User: The target is an SseB protein N-terminal domain-containing protein, possibly just one domain of it, and the binder is a nanobody.

Target: MNTPAHDNSATPARRALDALADNTEDRTAMDTLASSDVLVPVPDDAGDGDAMDPGVVALPVIERSGAEPVVPVFTSEPAMAELLPYVSRYRVVPLGALASQWPADELALSIDAGSEHPLTLTSEGVRTLLARP

Starting nanobody: QVQLVESGGGLVQPGGSLRLSCAASGFSFRFYAMTWVRQAPGKGPEWIATISANGNTLYDDSTKGRFTISRDNAKNTLYLQMTSLKPEDTALYYCAKNWGYGLSSSLSAVDYRGPGTQVTVSS

A model of the two together, with the target as the first chain:
Amino acid sequence: MNTPAHDNSATPARRALDALADNTEDRTAMDTLASSDVLVPVPDDAGDGDAMDPGVVALPVIERSGAEPVVPVFTSEPAMAELLPYVSRYRVVPLGALASQWPADELALSIDAGSEHPLTLTSEGVRTLLARP
Amino acid sequence: QVQLVESGGGLVQPGGSLRLSCAASGFSFRFYAMTWVRQAPGKGPEWIATISANGNTLYDDSTKGRFTISRDNAKNTLYLQMTSLKPEDTALYYCAKNWGYGLSSSLSAVDYRGPGTQVTVSS
């Protein structure tokens, strides 16, 4: 019987999410996550040349019932496919840079939603915990 | 349910001006980029301008300098101020909600569009 759990190629970001699931106050894990790249789903024709906001091009927003709208980002293609199986295009952006340019109060961030150990942060959490120069 | 209702179209002489409005409801307006698209009879849809959720703008070259996109997040309303109108601007103008927060000049970024308002520029 094959088990998917034998994949040892987990990125530092994936490992940081696992550590945060064990201890939500793990500052080393949070710093690792902030220093990591994430996949941001984008429209099929999103170009490299959208220069007005190059780190936040067409940032997707999902409505949530009873909660703030959320921007979904992912640490890997498999993680993205779990939540958004029909999305085929993405940009790779530094999470800390994305967080430092976070555009609005009351807009949440989710990382690997639909996975075993996701992370969802309020806009305050994004700015205070993830933002990096 | 997303609703977009355009208004402000009409008949205008060449060189004239019009201001289009779009009342939006059924979604959290302030978090989404919004787009104006137009379609002349017998032609495909044409992207005109996009305004990001936080107010940055991008314009098609043919209308740049004549058209101004703006939004009022407190009123959930999108605007298009059109000046120096030409007969080739005659079209049905659609208000559109994008999937995302930021700028895109692509029609594939459009999530939903309204029924449109007719602009006719005739001498």
């Amino acid at each position: 019987m094959n088990t998917p759990a034998h994949d040892n190629s987990a990125t530092p970001a994936r490992r940081a999410l696992d550590a945060l699931a064990d201890n939500t106050e793990d500052r080393t894990a949070m710093d690792t996550l902030a220093s990591s790249d994430v996949l941001v789903p984008v429209p099929d024709d999103a170009g490299d040349g959208d220069a007005m906001d190059p780190g936040v091009v067409a940032l997707p927003v999902i409505e949530r019932s009873g909660a703030e709208p959320v921007v979904p980002v992912f640490t890997s293609e498999p993680a993205m496919a779990e939540l958004l199986p029909y999305v085929s295009r993405y940009r790779v952006v530094p999470l800390g840079a994305l967080a430092s340019q976070w555009p609005a109060d009351e807009l949440a961030l989710s990382i690997d939603a639909g996975s075993e150990h996701p992370l969802t942060l309020t806009s305050e959490g994004v700015r205070t915990l993830l933002a990096r120069p | 349910q997303v609703q977009l209702v355009e208004s402000g179209g009409g008949l205008v002489q060449p060189g004239g001006s019009l201001r289009l409005s779009c009342a939006a409801s059924g979604f959290s307006f302030r978090f989404y980029a919004m787009t104006w698209v137009r379609q002349a009879p017998g032609k495909g849809p044409e992207w005109i301008a996009t305004i990001s959720a936080n107010g940055n703008t991008l314009y098609d070259d043919s209308t740049k300098g004549r058209f101004t996109i703006s939004r009022d997040n407190a009123k959930n309303t999108l605007y298009l101020q059109m000046t120096s109108l030409k007969p080739e601007d005659t079209a049905l103008y659609y208000c559109a909600k994008n999937w995302g927060y930021g700028l895109s000049s692509s029609l594939s970024a459009v999530d939903y569009r309204g029924p449109g308002t007719q602009v006719t520029v005739s001498s």

What is the site like?

Advisor: It is mostly loops, mixing nonpolar target residues such as P43, P60 and V61 with acidic ones such as D45, E63 and E106. All structures and outcomes here are computed predictions about the interface, not measurements. Numbering is sequential along each chain, with no antibody scheme. Each candidate is compared with the template, the best nanobody so far.

User: Say what F31W with Y101T does to the interaction.

Advisor: The pair is predicted to loosen it greatly. In the template, CDR1's F31 rests against target P69, E106 and L107, while CDR3's Y101 contacts target P103 and L107 and hydrogen-bonds to the backbones of L59 and P103. The candidate cannot be placed reliably, so its contacts are unknown.

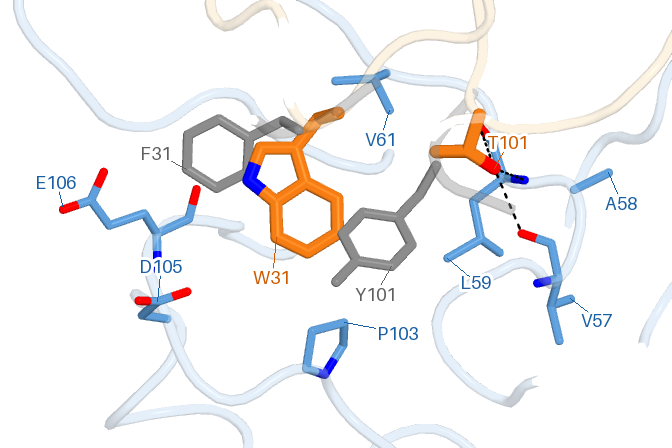
F31W and Y101T near target L59, V61, P103 and E106, with old side chains gray, new ones orange and target residues blue. These views use one predicted model apiece and draw its polar contacts as dashes; a bond that most other predictions lack is treated as absent in the text.

User: Does Y32F outperform the template?

Advisor: Yes, it is predicted to bind better and becomes the template. This CDR1 ring still lies against target V61 and E63 but loses its hydrogen bond to E63. The hydroxyl seems dispensable, though the contacts don't explain the gain.

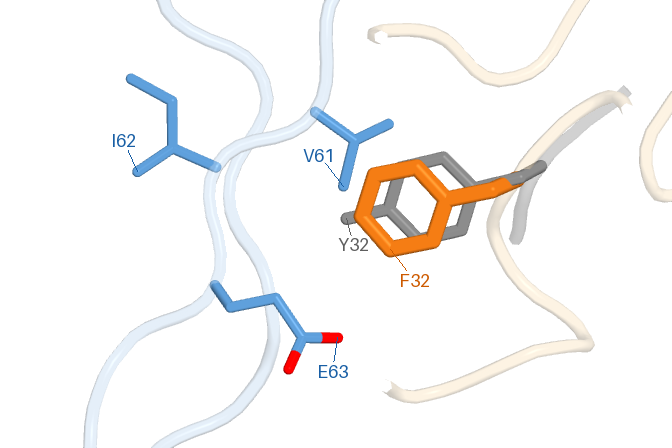
Y32F beside target V61, I62 and E63.

User: If I introduce S104R, what happens to binding?

Advisor: Predicted binding decreases. In CDR3, serine grazes target P43 and A58, and arginine only adds glancing contact with V42 and D45. Binder Y101, S106 and S108 lose contacts with target A104, D45 and D44 respectively, suggesting that the long side chain disturbs the loop.

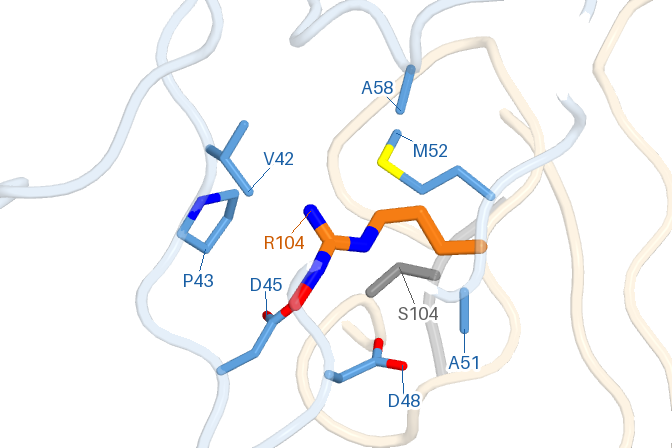
S104R near target V42, P43, D45 and A58.

User: What do Y101F and L103W together do to the interaction?

Advisor: They loosen it greatly in the prediction. Binder F101 keeps the backbone bond to target L59 but has no hydroxyl for P103. Nearby in CDR3, W103 reaches target A51, M52 and D53 but loses leucine's backbone bond to V56. Binder S105 gains a bond to target D50, while S108 and A109 lose contacts. Either substitution could be responsible.

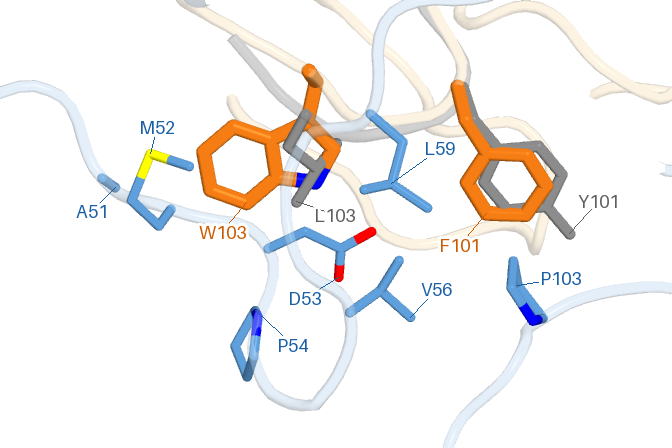
Y101F and L103W among target M52, V56, L59 and P103.

User: Is it fair to say F31I with Y101F beats the template?

Advisor: No, it is predicted to fall far short. No dependable binding arrangement emerges. Losing binder F31's ring or Y101's hydroxyl may undermine contacts around target P103 and L107, but that is inference.

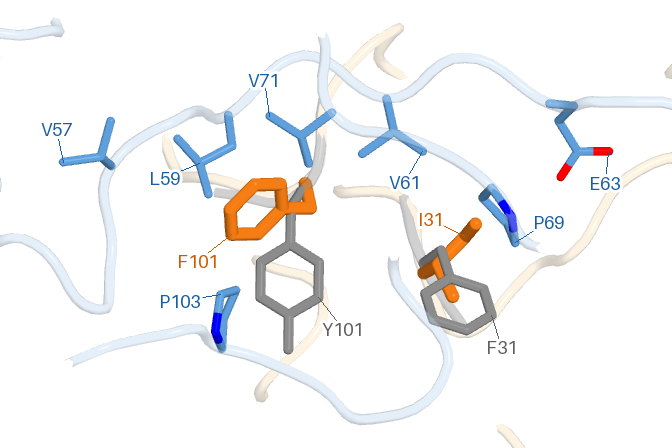
F31I and Y101F laid onto the earlier design's pose, near target L59, V61, P69 and P103.

User: Suppose I introduce S108N and A109W. What happens?

Advisor: Predicted binding increases, and both CDR3 substitutions join the template. Alanine reaches only target P43, whereas tryptophan covers V42, P43, A58, L59 and P60. Binder N108 trades serine's bond to the target D44 backbone for one to D45 and touches P43, while binder S106 stops leaning on D45. Covering the nonpolar patch plausibly helps, although neither substitution is isolated.

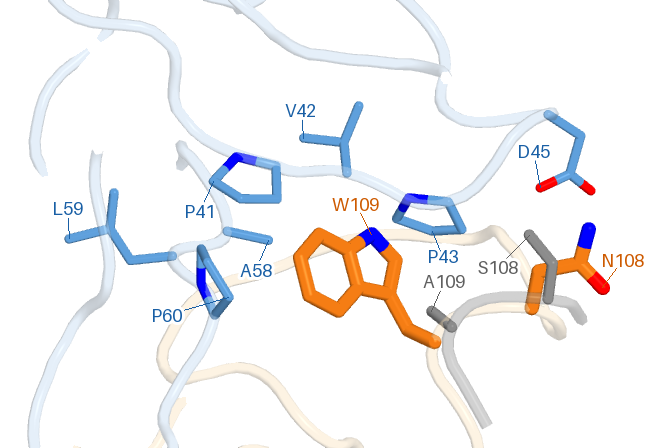
S108N and A109W by target V42, P43, D45 and P60.

User: Say what N108E does to the interaction.

Advisor: It loosens the modelled interaction. Glutamate still touches target P43 but exchanges the hydrogen bond to D45 for one to D44's backbone. Its negative charge sits close to both aspartates, so repulsion is a likely cause.

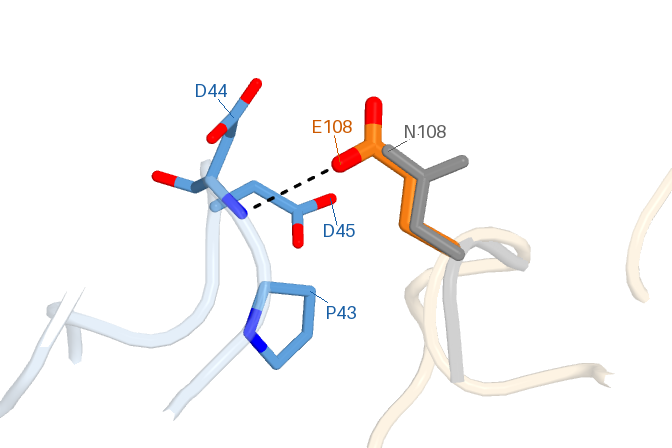
N108E beside target P43, D44 and D45.

User: Does W99Y outperform the template?

Advisor: No, its predicted binding is far weaker. This CDR3 position keeps its backbone bond to target V61, but tyrosine loses tryptophan's packing against V42, P43 and P60. Binder Y101 and S106 also lose contacts, though F31 gains one. The larger double ring appears to span this surface better.

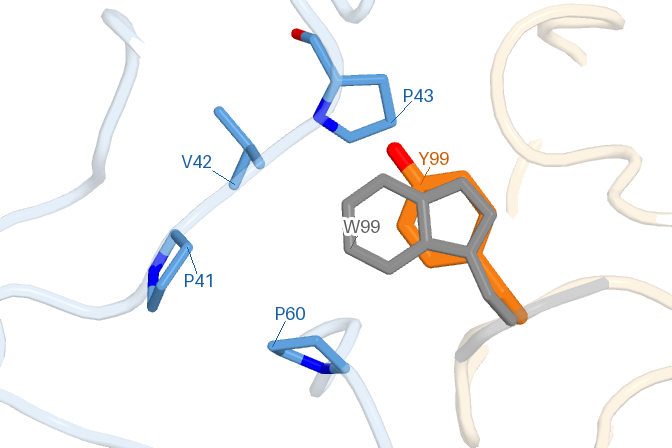
W99Y near target P41, V42, P43 and P60.

User: What happens to binding with S104E?

Advisor: It is expected to drop sharply. Serine merely brushes target A58, whereas glutamate brings a negative charge near target D50, and binder S106 loses its bond to target D45. Repulsion may contribute, but since arginine also does worse, small size probably matters too.

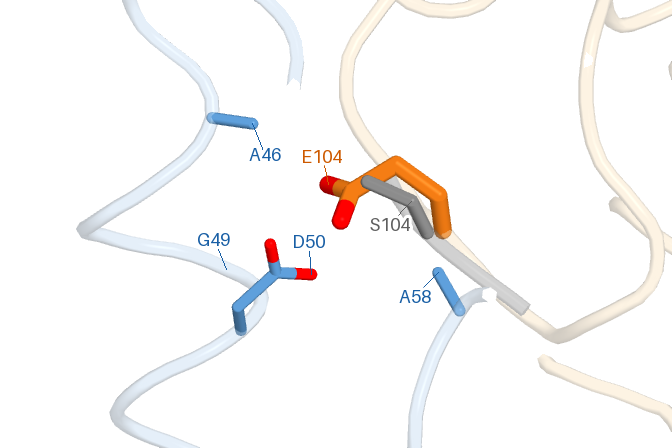
S104E near target A46, G49, D50 and A58.

User: Say what F27Y with G100Y does to the interaction.

Advisor: The pair tightens the predicted interaction, and both enter the template. In CDR1, either ring at 27 only skims target E63. In CDR3, glycine hardly meets target L59, P60 and V61, while tyrosine settles against A58. Binder W99 shifts from target V42 and P43 to L84 and V87, binder W109 gains target P41, and binder Y101 loses its bond to target P103. Broader nonpolar packing may explain the gain, but the credit belongs to the pair.

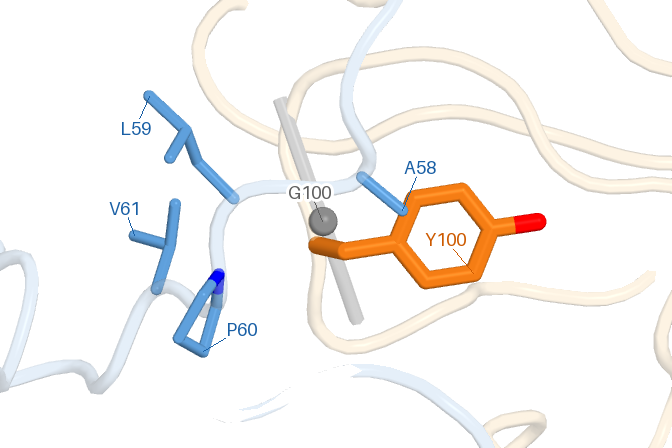
G100Y beside target A58, L59, P60 and V61.

User: Would F31I with W99R beat the template?

Advisor: No, it is predicted to do far worse. Binder I31 keeps target P69 and L107 but exchanges A104 and E106 for D105. Binder R99 retains the backbone bond to target V61 yet loses P60, L84 and V87, a nonpolar surface that presumably suits a charged side chain poorly.

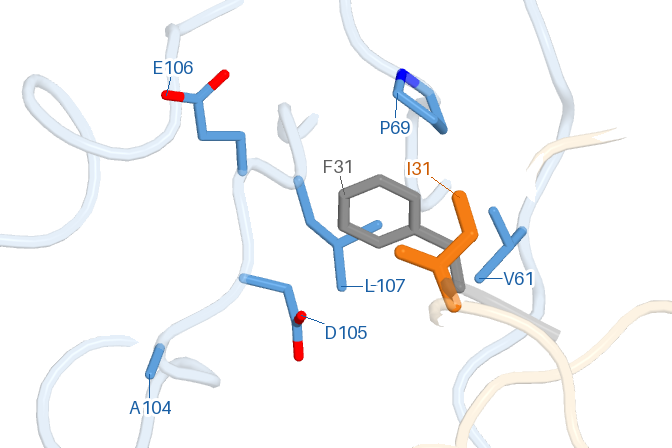
F31I among target P69, A104, D105, E106 and L107.

User: If I introduce W99Y and N108M, what happens?

Advisor: Computed binding falls steeply. Binder M108 lies against target D45, where asparagine now only grazes D44. Binder Y99 keeps its backbone bond but loses target P60, L84 and V87, echoing the packing lost with W99Y alone.

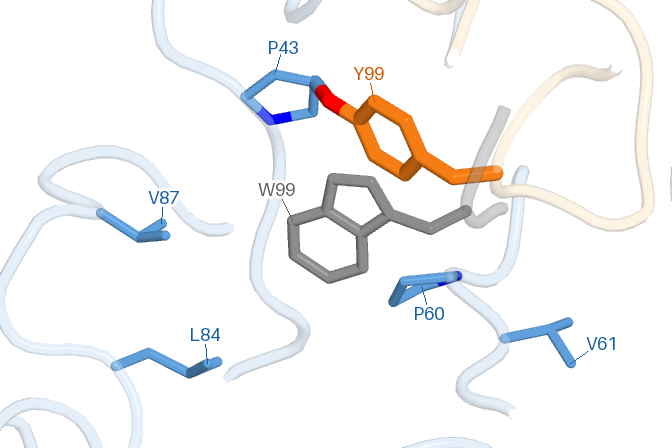
W99Y near target P60, V61, L84 and V87.

User: What do F32K and Y101F do to the interaction?

Advisor: They are predicted to loosen it severely. In the template, F32 sits against target V61 and E63, and Y101 against target P54 and P103. The candidate's placement is too uncertain to show whether lysine pairs with E63 or which substitution does the harm.

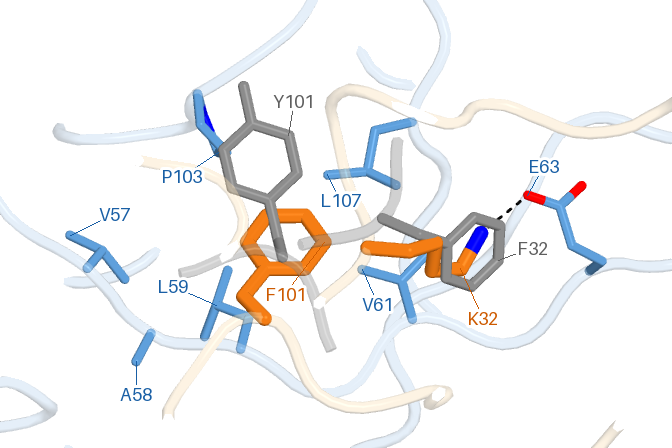
F32K and Y101F near target L59, V61, E63 and P103.

User: Does N56Q with Y101V outperform the template?

Advisor: No, it is expected to underperform by a wide margin. The template's N56, in CDR2, hydrogen-bonds to the backbone of target G55. Glutamine lengthens that side chain, and valine removes the ring that meets target P54 and P103. Without a trustworthy placement, the cause stays unresolved.

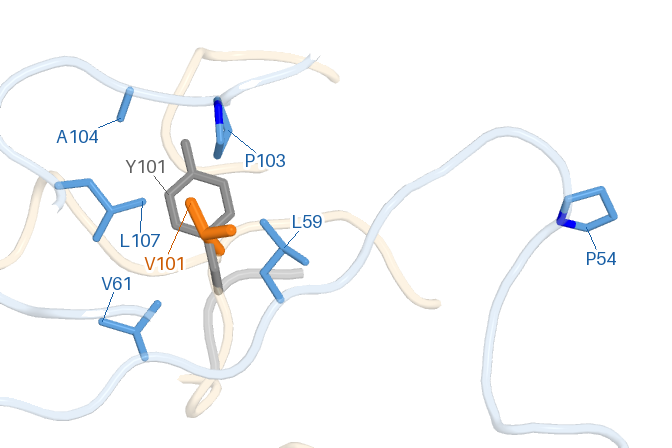
Y101V near target P54, L59, P103 and L107.

User: Suppose I introduce Y100G and W109A. What happens to binding?

Advisor: Predicted binding decreases greatly. Binder G100 loses the packing on target A58, and A109 only brushes target P43, where tryptophan covers P41, V42, P43, P60 and V87. Binder W99 slips back from target L84 and V87 to V42 and P43, and binder N56 loses its bond. Together, the two aromatics seem to support the surrounding interface.

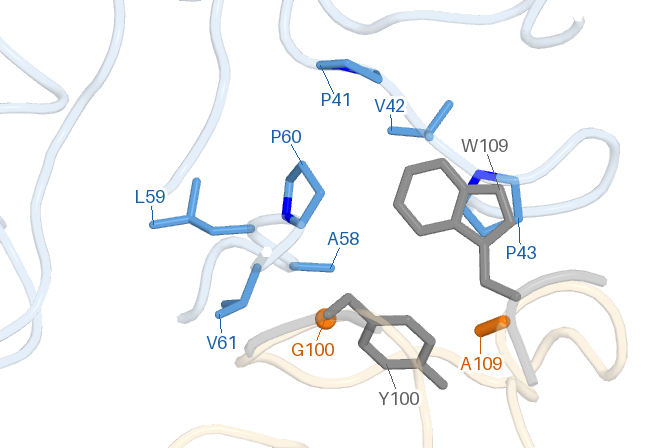
Y100G and W109A by target P41, V42, P43, A58 and P60.

User: Which design is best overall?

Advisor: The template carrying F27Y, Y32F, G100Y, S108N and A109W. It is predicted to bind far better than the start, with a confidently modelled interface.

Its sequence: QVQLVESGGGLVQPGGSLRLSCAASGYSFRFFAMTWVRQAPGKGPEWIATISANGNTLYDDSTKGRFTISRDNAKNTLYLQMTSLKPEDTALYYCAKNWYYGLSSSLNWVDYRGPGTQVTVSS

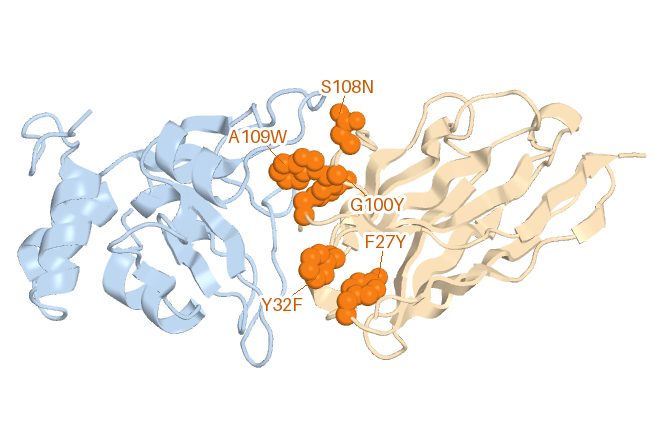
The whole final complex, target pale blue and binder pale orange, with side chains that differ from the start as orange spheres.

User: What does this target want from a binder?

Advisor: The predictions favor an aromatic-rich CDR3 whose backbone at 99, 101 and 103 bonds to target V61, L59 and V56. Binder W99 and W109 cover the nonpolar surface around target P43, P60 and V87, with Y100 on target A58 and Y101 on target P54 and P103. In CDR1, they favor phenylalanine at 31 and 32, while S28 hydrogen-bonds to target E63 and R30 forms a salt bridge with target E106.

They also favor small, neutral serine at binder 104 and neutral asparagine at 108. They disfavor glutamate at either position, arginine at 104, and tyrosine in place of W99. Every candidate replacing binder F31 or Y101 is predicted to do far worse, so keeping both looks safest, although neither is ever changed alone.